The target is bacterial ribonuclease H, an enzyme that cleaves the RNA strand of RNA–DNA hybrids.

Target sequence: MDDSTITVYTDGACSGNPGPGGWGWAVAPDGEPHGSGGDDRTTNQRMELQAVLEALRALGVGSEAGHVEVVSDSTYVVNCFRDGWWKNWRRNGWKNSKKQPVANADIWEPLVDLVESGDVTFRWVKGHSGDPMNDRVDALAVAAVPAK

Starting sequence of the 91-residue minibinder: QPLPSIRERLRELIEQNRQLMEELRRVLERSGGDGGPFDAFAEYSQRIARSSRRRAAEAETAEEQFAFLQDDLQELEAQRDHLQQQLEELQ

Predicted structure:
């Protein structure tokens, strides 16, 4: 049981683009601790990012947390860190090739800062494929979507 | 944005990404570089295209399809910008 690795699953949900959405996270294998929250007007990509940001904040990444593995079904999240998109964004002041702000930079910036301050890795999981922890965080995110 | 318009924009981005990957391959071959970054970029583009088609096919409404396609646009734009920047750094 000397496992310094925390494995956290994250997921986002959104009804529309933009529309009401929710995010959820939970630590494997027991689902505790966990967290969730809603947003009245957002997008799915934003909720996927928010879920990760909130999980890493709650787990103390960048202070006393050891290694954290984030499991996500979002290729947008996972491929940024796998392929290093954030390195170019940082170097260019968070502007894209057209000199406009990178989409979702307001969430990306604090997320990237937090990941870099700690020991975080990412793993992709196929969504809606029967993984019990992915199903759990999907349910958390969906339940957090505001009514209306 | 109507559904046909966003699908057209997606096709354009996929083609732009393919062209950027080919340009990057050509530049690295001229400089005697290895093929490592090429394989990663090619595999990535194929994964996005497959995921995008799968999610769109699973959508039950046009509004759901539009939402998934908007997400895919953002991801492909991020990849396009990454590839453009890799090219600029090598030239």
């Amino acid at each position: 049981m000397d496992d310094s690795t925390i494995t956290v699953y994250t997921d986002g949900a959104c009804s529309g683009n933009p529309g009401p959405g929710g995010w959820g996270w939970a630590v494997a294998p027991d689902g505790e601790p966990h967290g969730s929250g809603g947003d009245d007007r957002t997008t799915n990509q934003r909720m996927e990012l928010q879920a990760v940001l909130e999980a890493l904040r709650a787990l103390g990444v960048g202070s006393e947390a050891g290694h954290v593995e984030v499991v996500s079904d979002s290729t947008y999240v996972v491929n940024c860190f796998r392929d290093g998109w954030w390195k170019n964004w940082r170097r260019n002041g968070w502007k894209n090739s057209k000199k406009q702000p990178v989409a979702n930079a307001d969430i990306w910036e604090p997320l990237v800062d937090l990941v870099e301050s700690g020991d975080v890795t990412f793993r992709w999981v196929k969504g809606h494929s029967g993984d019990p922890m992915n199903d759990r965080v999907d349910a958390l995110a969906v339940a957090a979507v505001p009514a209306k | 944005q109507p559904l046909p318009s966003i699908r057209e924009r997606l096709r354009e981005l996929i083609e732009q990404n393919r062209q950027l990957m080919e340009e990057l391959r050509r530049v690295l071959e001229r400089s005697g570089g290895d093929g490592g970054p090429f394989d990663a970029f090619a595999e990535y583009s194929q994964r996005i295209a497959r995921s995008s088609r799968r999610r769109a096919a699973e959508a039950e409404t046009a509004e759901e399809q539009f939402a998934f396609l908007q997400d895919d646009l953002q991801e492909l734009e991020a990849q396009r910008d990454h590839l453009q920047q890799q090219l600029e750094e090598l030239q």

The site on the target is largely helical, taking in N44, Q45 and much of the stretch from T75 to N92, with loop residues such as N17 and S97 alongside. The binder faces it with helices 2 and 3. All structures and binding outcomes here are computed, not measured. Each mutant is made from and compared with the template, meaning the best design so far.

## Mutant 1

On binder helix 3, D71 packs against target Q45 and shares a backbone hydrogen bond with it, while Q85 touches target N88 and hydrogen-bonds to N92. What does D71H/Q85T do?

Prediction: The pair is predicted to diminish binding. No reliable pose emerges, and neither mutation can be singled out.

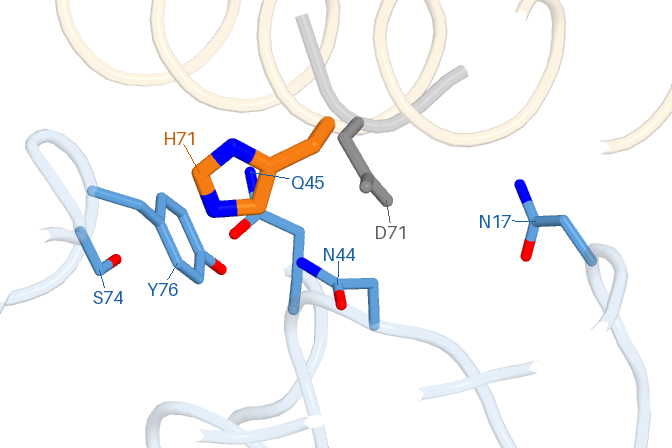
D71H overlaid on the template's pose near target N17, N44 and Q45, with the old side chain gray, the new one orange and target residues blue. The close-ups each come from a single predicted structure, whose polar contacts are dashed; the text goes by what most predictions agree on, which may be fewer bonds.

## Mutant 2

Binder E75, on helix 3, hydrogen-bonds to target T75 and N79 and rests against T75 and Y76. How does E75Q fare?

Prediction: This mutation is predicted to be deleterious, and its placement is uncertain. Removing the charge while keeping the length apparently does not help.

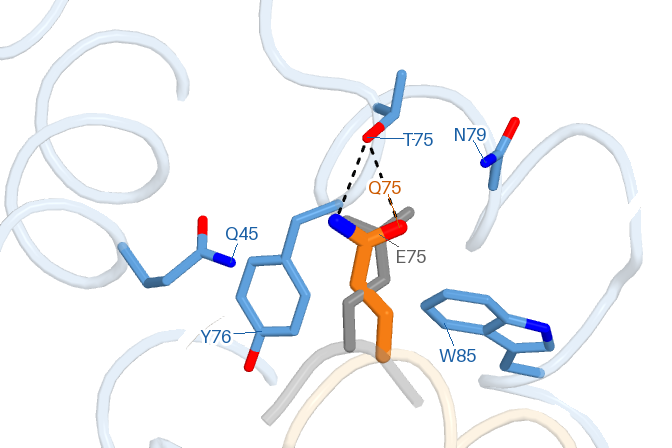
E75Q beside target T75, Y76 and N79.

## Mutant 3

Binder D71 contacts target Q45, R80 lies near the like-charged target K98, and D81 touches target N96 and hydrogen-bonds to S97. What follows from D71Y/R80E/D81P?

Prediction: Together they are predicted to diminish binding. The complex cannot be modelled confidently. Proline may disrupt helix 3, though its effect is not isolated.

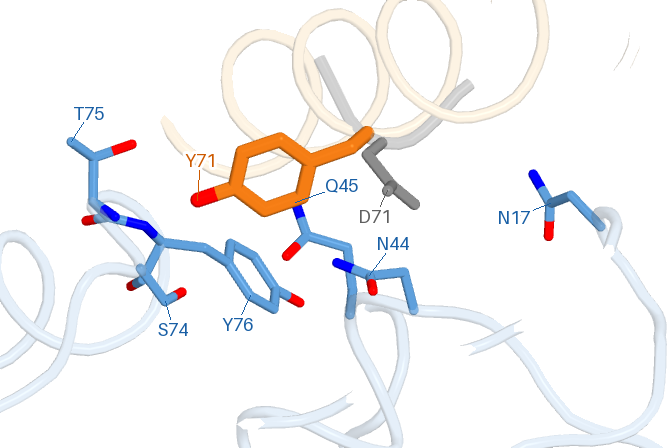
D71Y overlaid on the template's pose near target N17, N44 and Q45.

## Mutant 4

On binder helix 2, R47 sits close to another positive charge, target R82. Does R47K matter?

Prediction: Lysine is predicted to be deleterious. It retains the charge, and without a dependable pose the contacts offer no explanation.

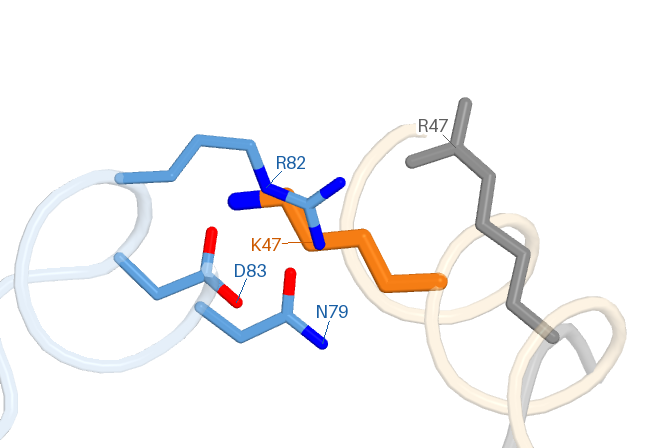
R47K overlaid on the template's pose near target N79, R82 and D83.

## Mutant 5

Binder D71 contacts target Q45, Q86 grazes target N88, and E89 forms a salt bridge with target R91. What about D71N/Q86Y/E89Q, all on helix 3?

Prediction: The combination is predicted to diminish binding. Its pose is unresolved, but neutralizing either acidic side chain could contribute.

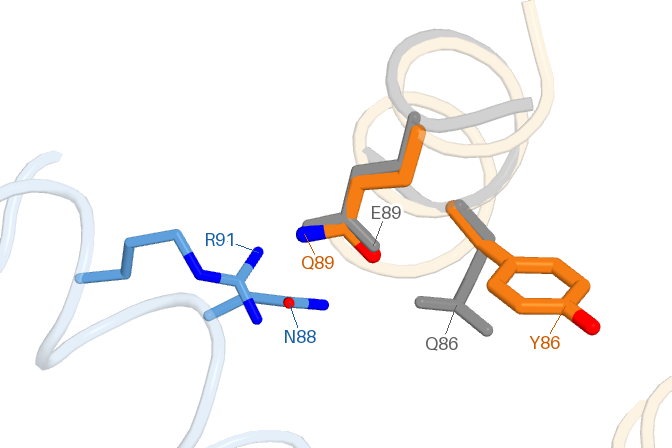
E89Q and Q86Y overlaid on the template's pose near target N88 and R91.

## Mutant 6

Binder Y44, on helix 2, leans against target N79 and W85. What happens with Y44W?

Prediction: Tryptophan is predicted to be deleterious. The larger ring may be hard to accommodate, although there is no trustworthy pose to show it.

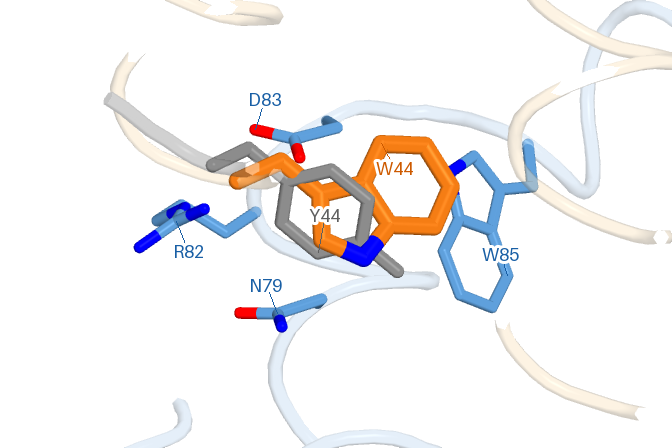
Y44W overlaid on the template's pose near target N79, R82, D83 and W85.

## Mutant 7

Binder E75 reaches target T75, Y76 and N79. What is the effect of E75T?

Prediction: It is predicted to boost binding greatly, and this mutant becomes the template. The threonine still packs against target T75 and Y76 but now hydrogen-bonds to Q45. Binder I48, D71 and D81 gain packing with target T75, N44 and S97 respectively, while binder Q74 loses its hydrogen bond to target N104. Since glutamine did not help, the benefit probably involves threonine's compact shape, which may let the helices settle closer.

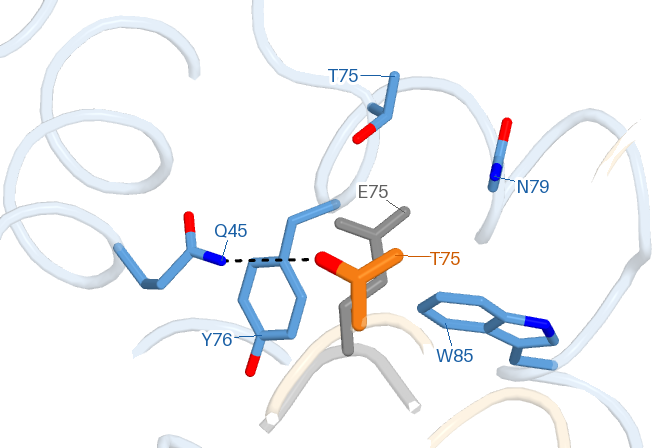
E75T among target Q45, T75, Y76 and N79.

## Mutant 8

In this template, binder Y44 rests on target D83. What does removing its hydroxyl with Y44F do?

Prediction: The mutation is predicted to be neutral and is not kept. Phenylalanine meets target N79 and R82, and binder Q74 gains contact with target Y76. The hydroxyl seems dispensable in this setting.

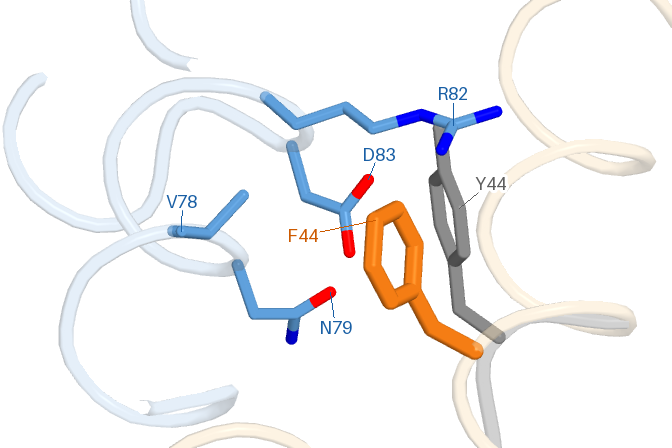
Y44F near target N79, R82 and D83.

## Mutant 9

Binder Q74, on helix 3, lies against target Q45. Does Q74E make a difference?

Prediction: The added charge is predicted to be neutral, so the template stays. Glutamate keeps the same contact, probably because its shape is similar, while binder I48 loses its packing against target T75.

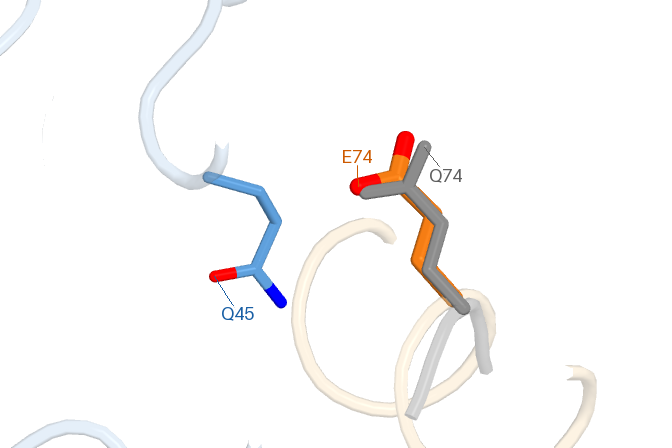
Q74E beside target Q45.

## Mutant 10

Binder D71 now hydrogen-bonds to target N17 and N44, packs against N44 and Q45, and retains the backbone hydrogen bond with Q45. How does D71Q fare?

Prediction: It is predicted to diminish binding sharply. No convincing pose is found. The hydrogen-bond network plausibly depends on aspartate's short reach, its charge, or both.

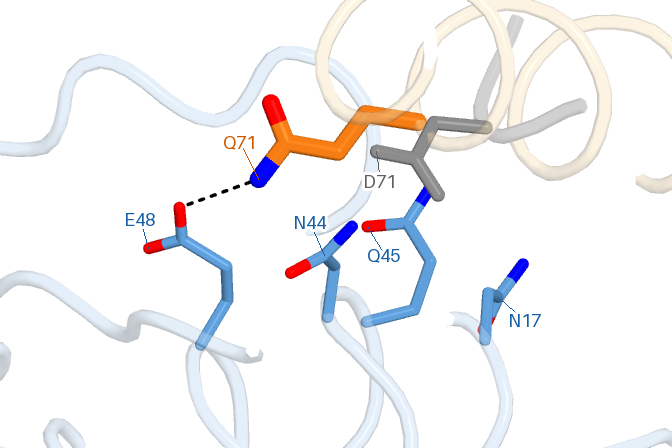
D71Q near target N17, N44, Q45 and E48.

## Mutant 11

Along helix 3 from D71 and its network, binder Q79 and H82 touch target W85, and H82 hydrogen-bonds to target N88 and the D83 backbone. What comes of D71Q/Q79I/H82L?

Prediction: The set is predicted to be strongly deleterious, with an uncertain pose. D71Q alone could account for that, though leucine also cannot make histidine's side-chain hydrogen bonds.

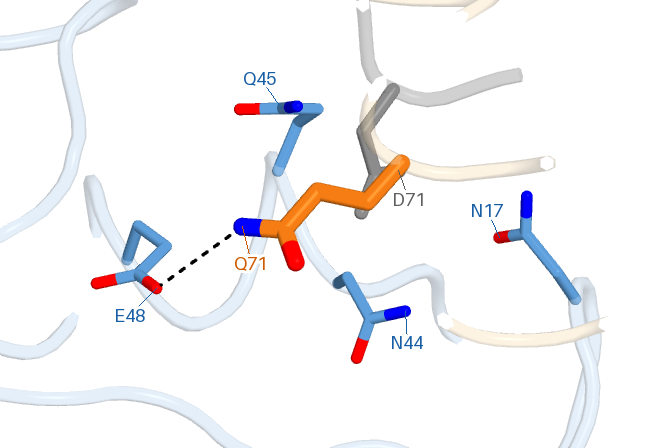
D71Q in the triple mutant, with target N17, N44 and Q45.

## Mutant 12

Binder F41 on helix 2 touches target D83, A67 on helix 3 touches target N17, and E89 pairs with target R91. What does F41Q/A67S/E89D do?

Prediction: These mutations are predicted to boost binding, and all are carried forward. Binder S67 hydrogen-bonds to target N17 and N44, D89 keeps the salt bridge, and Q41 only brushes target D83. Binder Q85 trades contacts with target K95 and S97 for a hydrogen bond to N92. The serine's new bonds are a plausible cause, but no mutant isolates them.

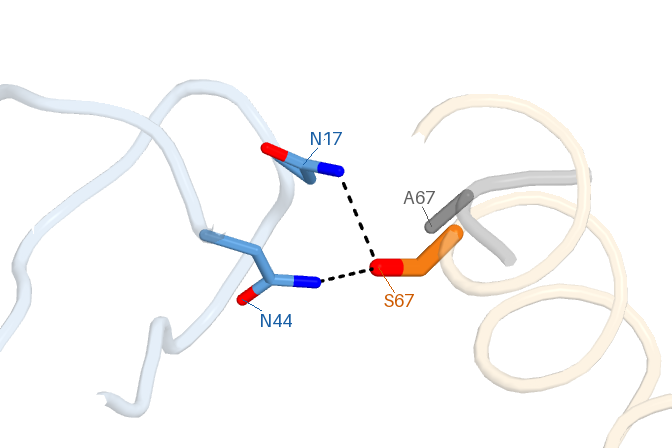
A67S beside target N17 and N44.

## Mutant 13

On helix 2, binder Y44 lies against target N79 and R82, while I48 skims target T75 and N79. What about Y44D/I48S?

Prediction: The pair is predicted to be deleterious. Binder D44 forms a salt bridge with target R82 and S48 touches target T75. Binder R80 moves clear of target K98, but Q85 loses its bond to target N92. Giving up bulky side chains may cost more than the charge pairing returns.

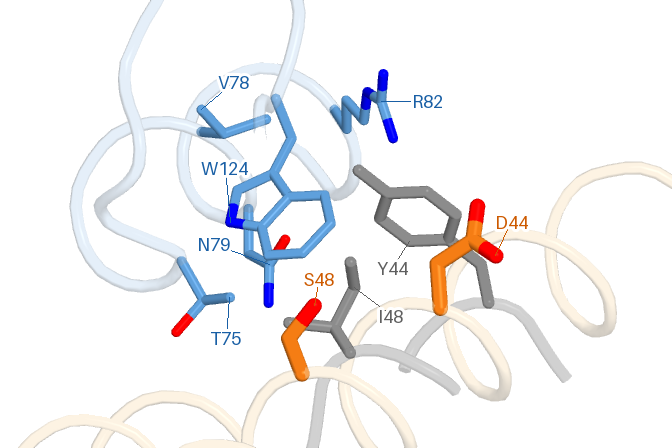
Y44D and I48S near target T75, N79, R82 and W124.

## Mutant 14

Binder S51, on helix 2, has no lasting target contact, and Q74 rests on target Q45. What happens with S51L/Q74E?

Prediction: This mutant is predicted to be beneficial and becomes the template. Binder L51 packs against target W124, E74 lightly touches target Q45 and Y76, and binder S45 gains a hydrogen bond to target D83. Because Q74E alone was neutral earlier, leucine's hydrophobic contact with the tryptophan is the likelier cause.

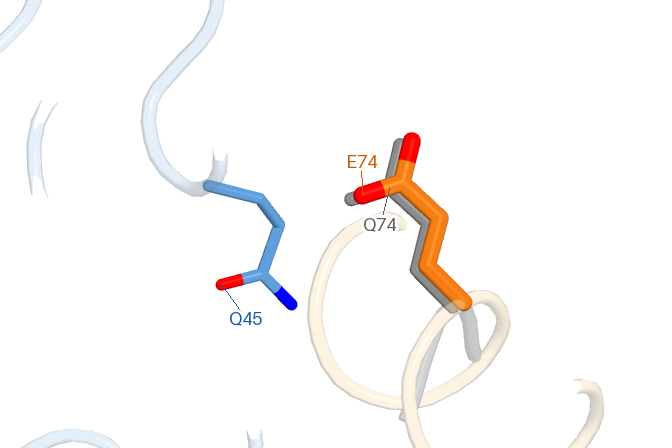
Q74E in the double mutant, beside target Q45.

## Mutant 15

Binder Y44 now rests on target R82, while Q85 touches target N88 and hydrogen-bonds to N92. How does Y44F/Q85N fare?

Prediction: It is predicted to diminish binding. Binder F44 shifts to target N79, and N85 keeps target N88 but seems too short to reach N92. Binder H82 and Q84 lose hydrogen bonds to target N88 and S97. New contacts from binder D81 to target W89 and the S97 backbone, and from H82 to target D83, apparently do not compensate.

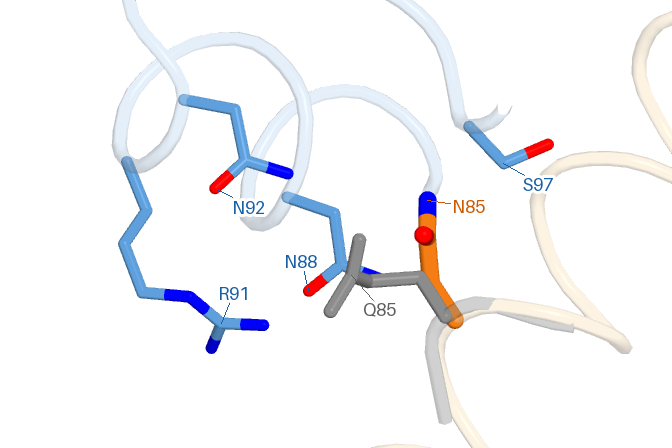
Q85N near target N88, R91, N92 and S97.

## Mutant 16

Binder Y44 touches target R82, and R54, also on helix 2, sits near the like-charged target K126. What follows from Y44F/R54E?

Prediction: The combination is predicted to be deleterious. Binder F44 contacts target N79 and R82, and E54 forms a salt bridge with target K126. These seemingly favorable contacts do not explain the result.

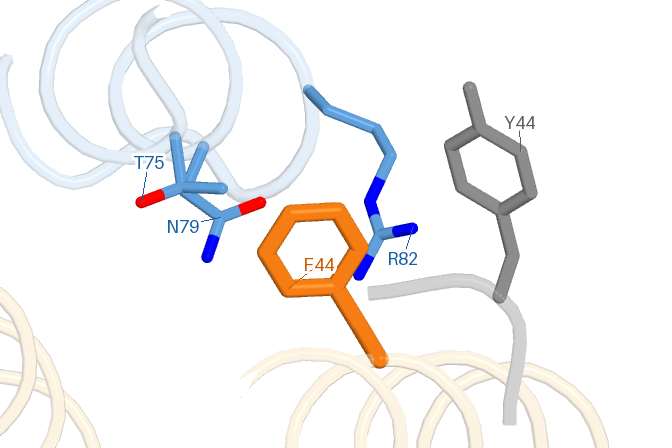
Y44F near target T75, N79 and R82, with the template overlaid on the mutant's pose.

## Mutant 17

Binder S45 hydrogen-bonds to target D83, L51 lies on target W124, and D81 touches and hydrogen-bonds to target S97. What does S45P/L51I/D81Y do?

Prediction: The trio is predicted to diminish binding severely. Binder I51 keeps target W124, and Y81 reaches target N88, W89, N92, K95 and N96. However, binder P45 makes no stable contact, Y44 and I48 lose packing, and R47 approaches the positive target R82. Proline may distort helix 2, or the tyrosine may displace the binder.

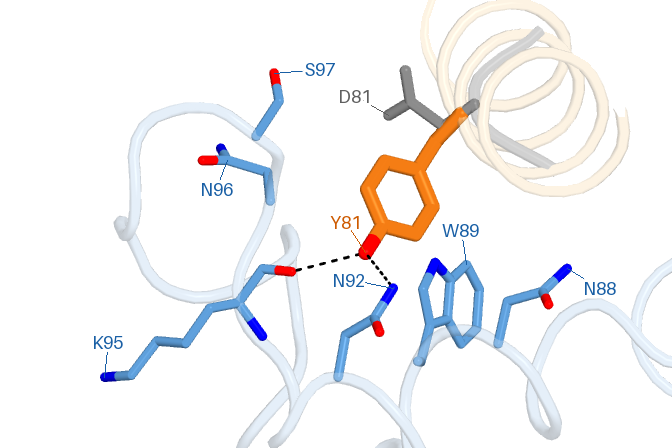
D81Y among target N88, W89, N92, K95, N96 and S97.

## Mutant 18

Binder S45 hydrogen-bonds to target D83, I48 nestles against target T75, N79 and W124, and S67 bonds to target N17 and N44. What comes of S45Q/I48M/S67N?

Prediction: These mutations are predicted to be deleterious. Binder Q45 finds no steady partner, M48 retains only target W124, and N67 merely touches target N17. Although binder Y44 gains a hydrogen bond to target N79, the longer side chains appear to fit less well.

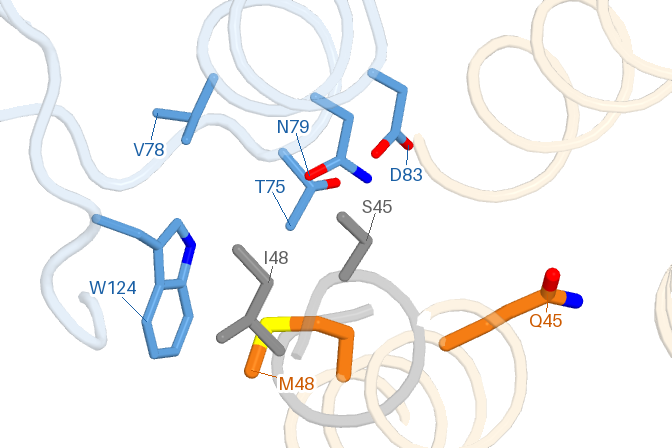
I48M and S45Q near target T75, N79, D83 and W124.

## Mutant 19

Binder Y44 leans on target R82, and Q79 just reaches target W85. What is the effect of Y44F/Q79H?

Prediction: The pair is predicted to diminish binding. Binder F44 moves to target N79, and H79 remains marginal at target W85. Binder S45 loses its bond to target D83 and I48 its contact with target W124, suggesting that helix 2 sits less snugly.

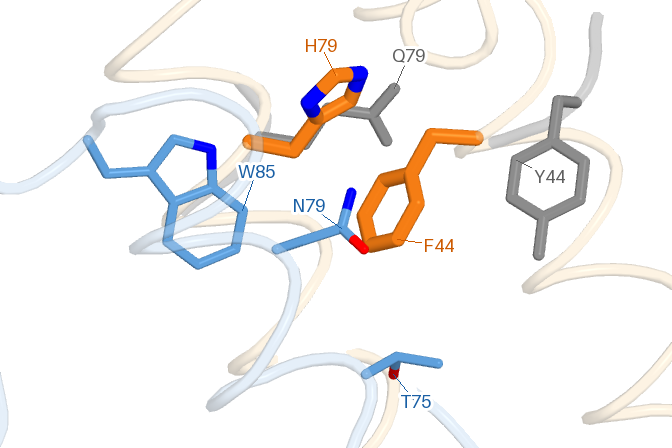
Y44F and Q79H near target T75, N79 and W85, with the template overlaid on the mutant's pose.

## What does this target want?

The best design is mutant 14, which carries F41Q/S51L/A67S/Q74E/E75T/E89D. Together these mutations are predicted to boost binding greatly over the start, with a confidently modelled interface.

Final sequence: QPLPSIRERLRELIEQNRQLMEELRRVLERSGGDGGPFDAQAEYSQRIARLSRRRAAEAETAEEQFSFLQDDLETLEAQRDHLQQQLEDLQ

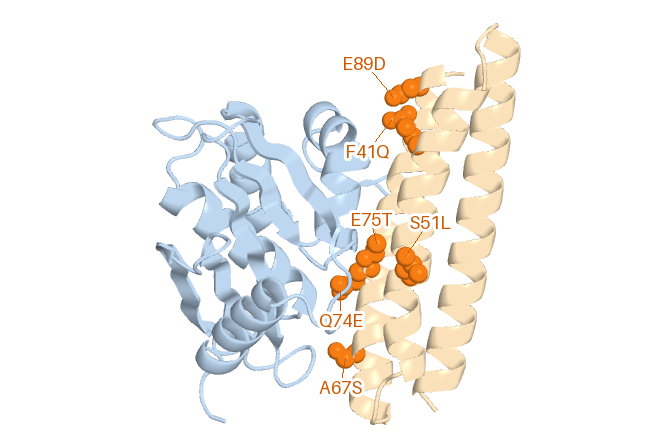
The final complex, with the target pale blue, the binder pale orange and side chains that differ from the start as orange spheres.

On binder helix 3, the predictions favor short polar side chains. The clearest evidence supports threonine at 75, facing target Q45 and Y76, and aspartate at 71, facing target N17, N44 and Q45. Serine at 67 joins that network. Further along, the models place binder A78 and H82 against target W85, D81 and Q84 at target S97, Q85 at target N92, and an acid at 89 opposite target R91, though none was tested alone.

On binder helix 2, they favor hydrophobic packing, with I48 and L51 against target W124 and Y44 against target R82, plus a serine at 45 bonding to target D83. Phenylalanine at 44 is neutral alone on an earlier template, but every combination containing it is predicted to be deleterious.

The predictions disfavor replacing binder D71, glutamate or glutamine at 75, tryptophan at 44 and lysine at 47. Less directly, they argue against prolines within the helices and against trading packing for a salt bridge.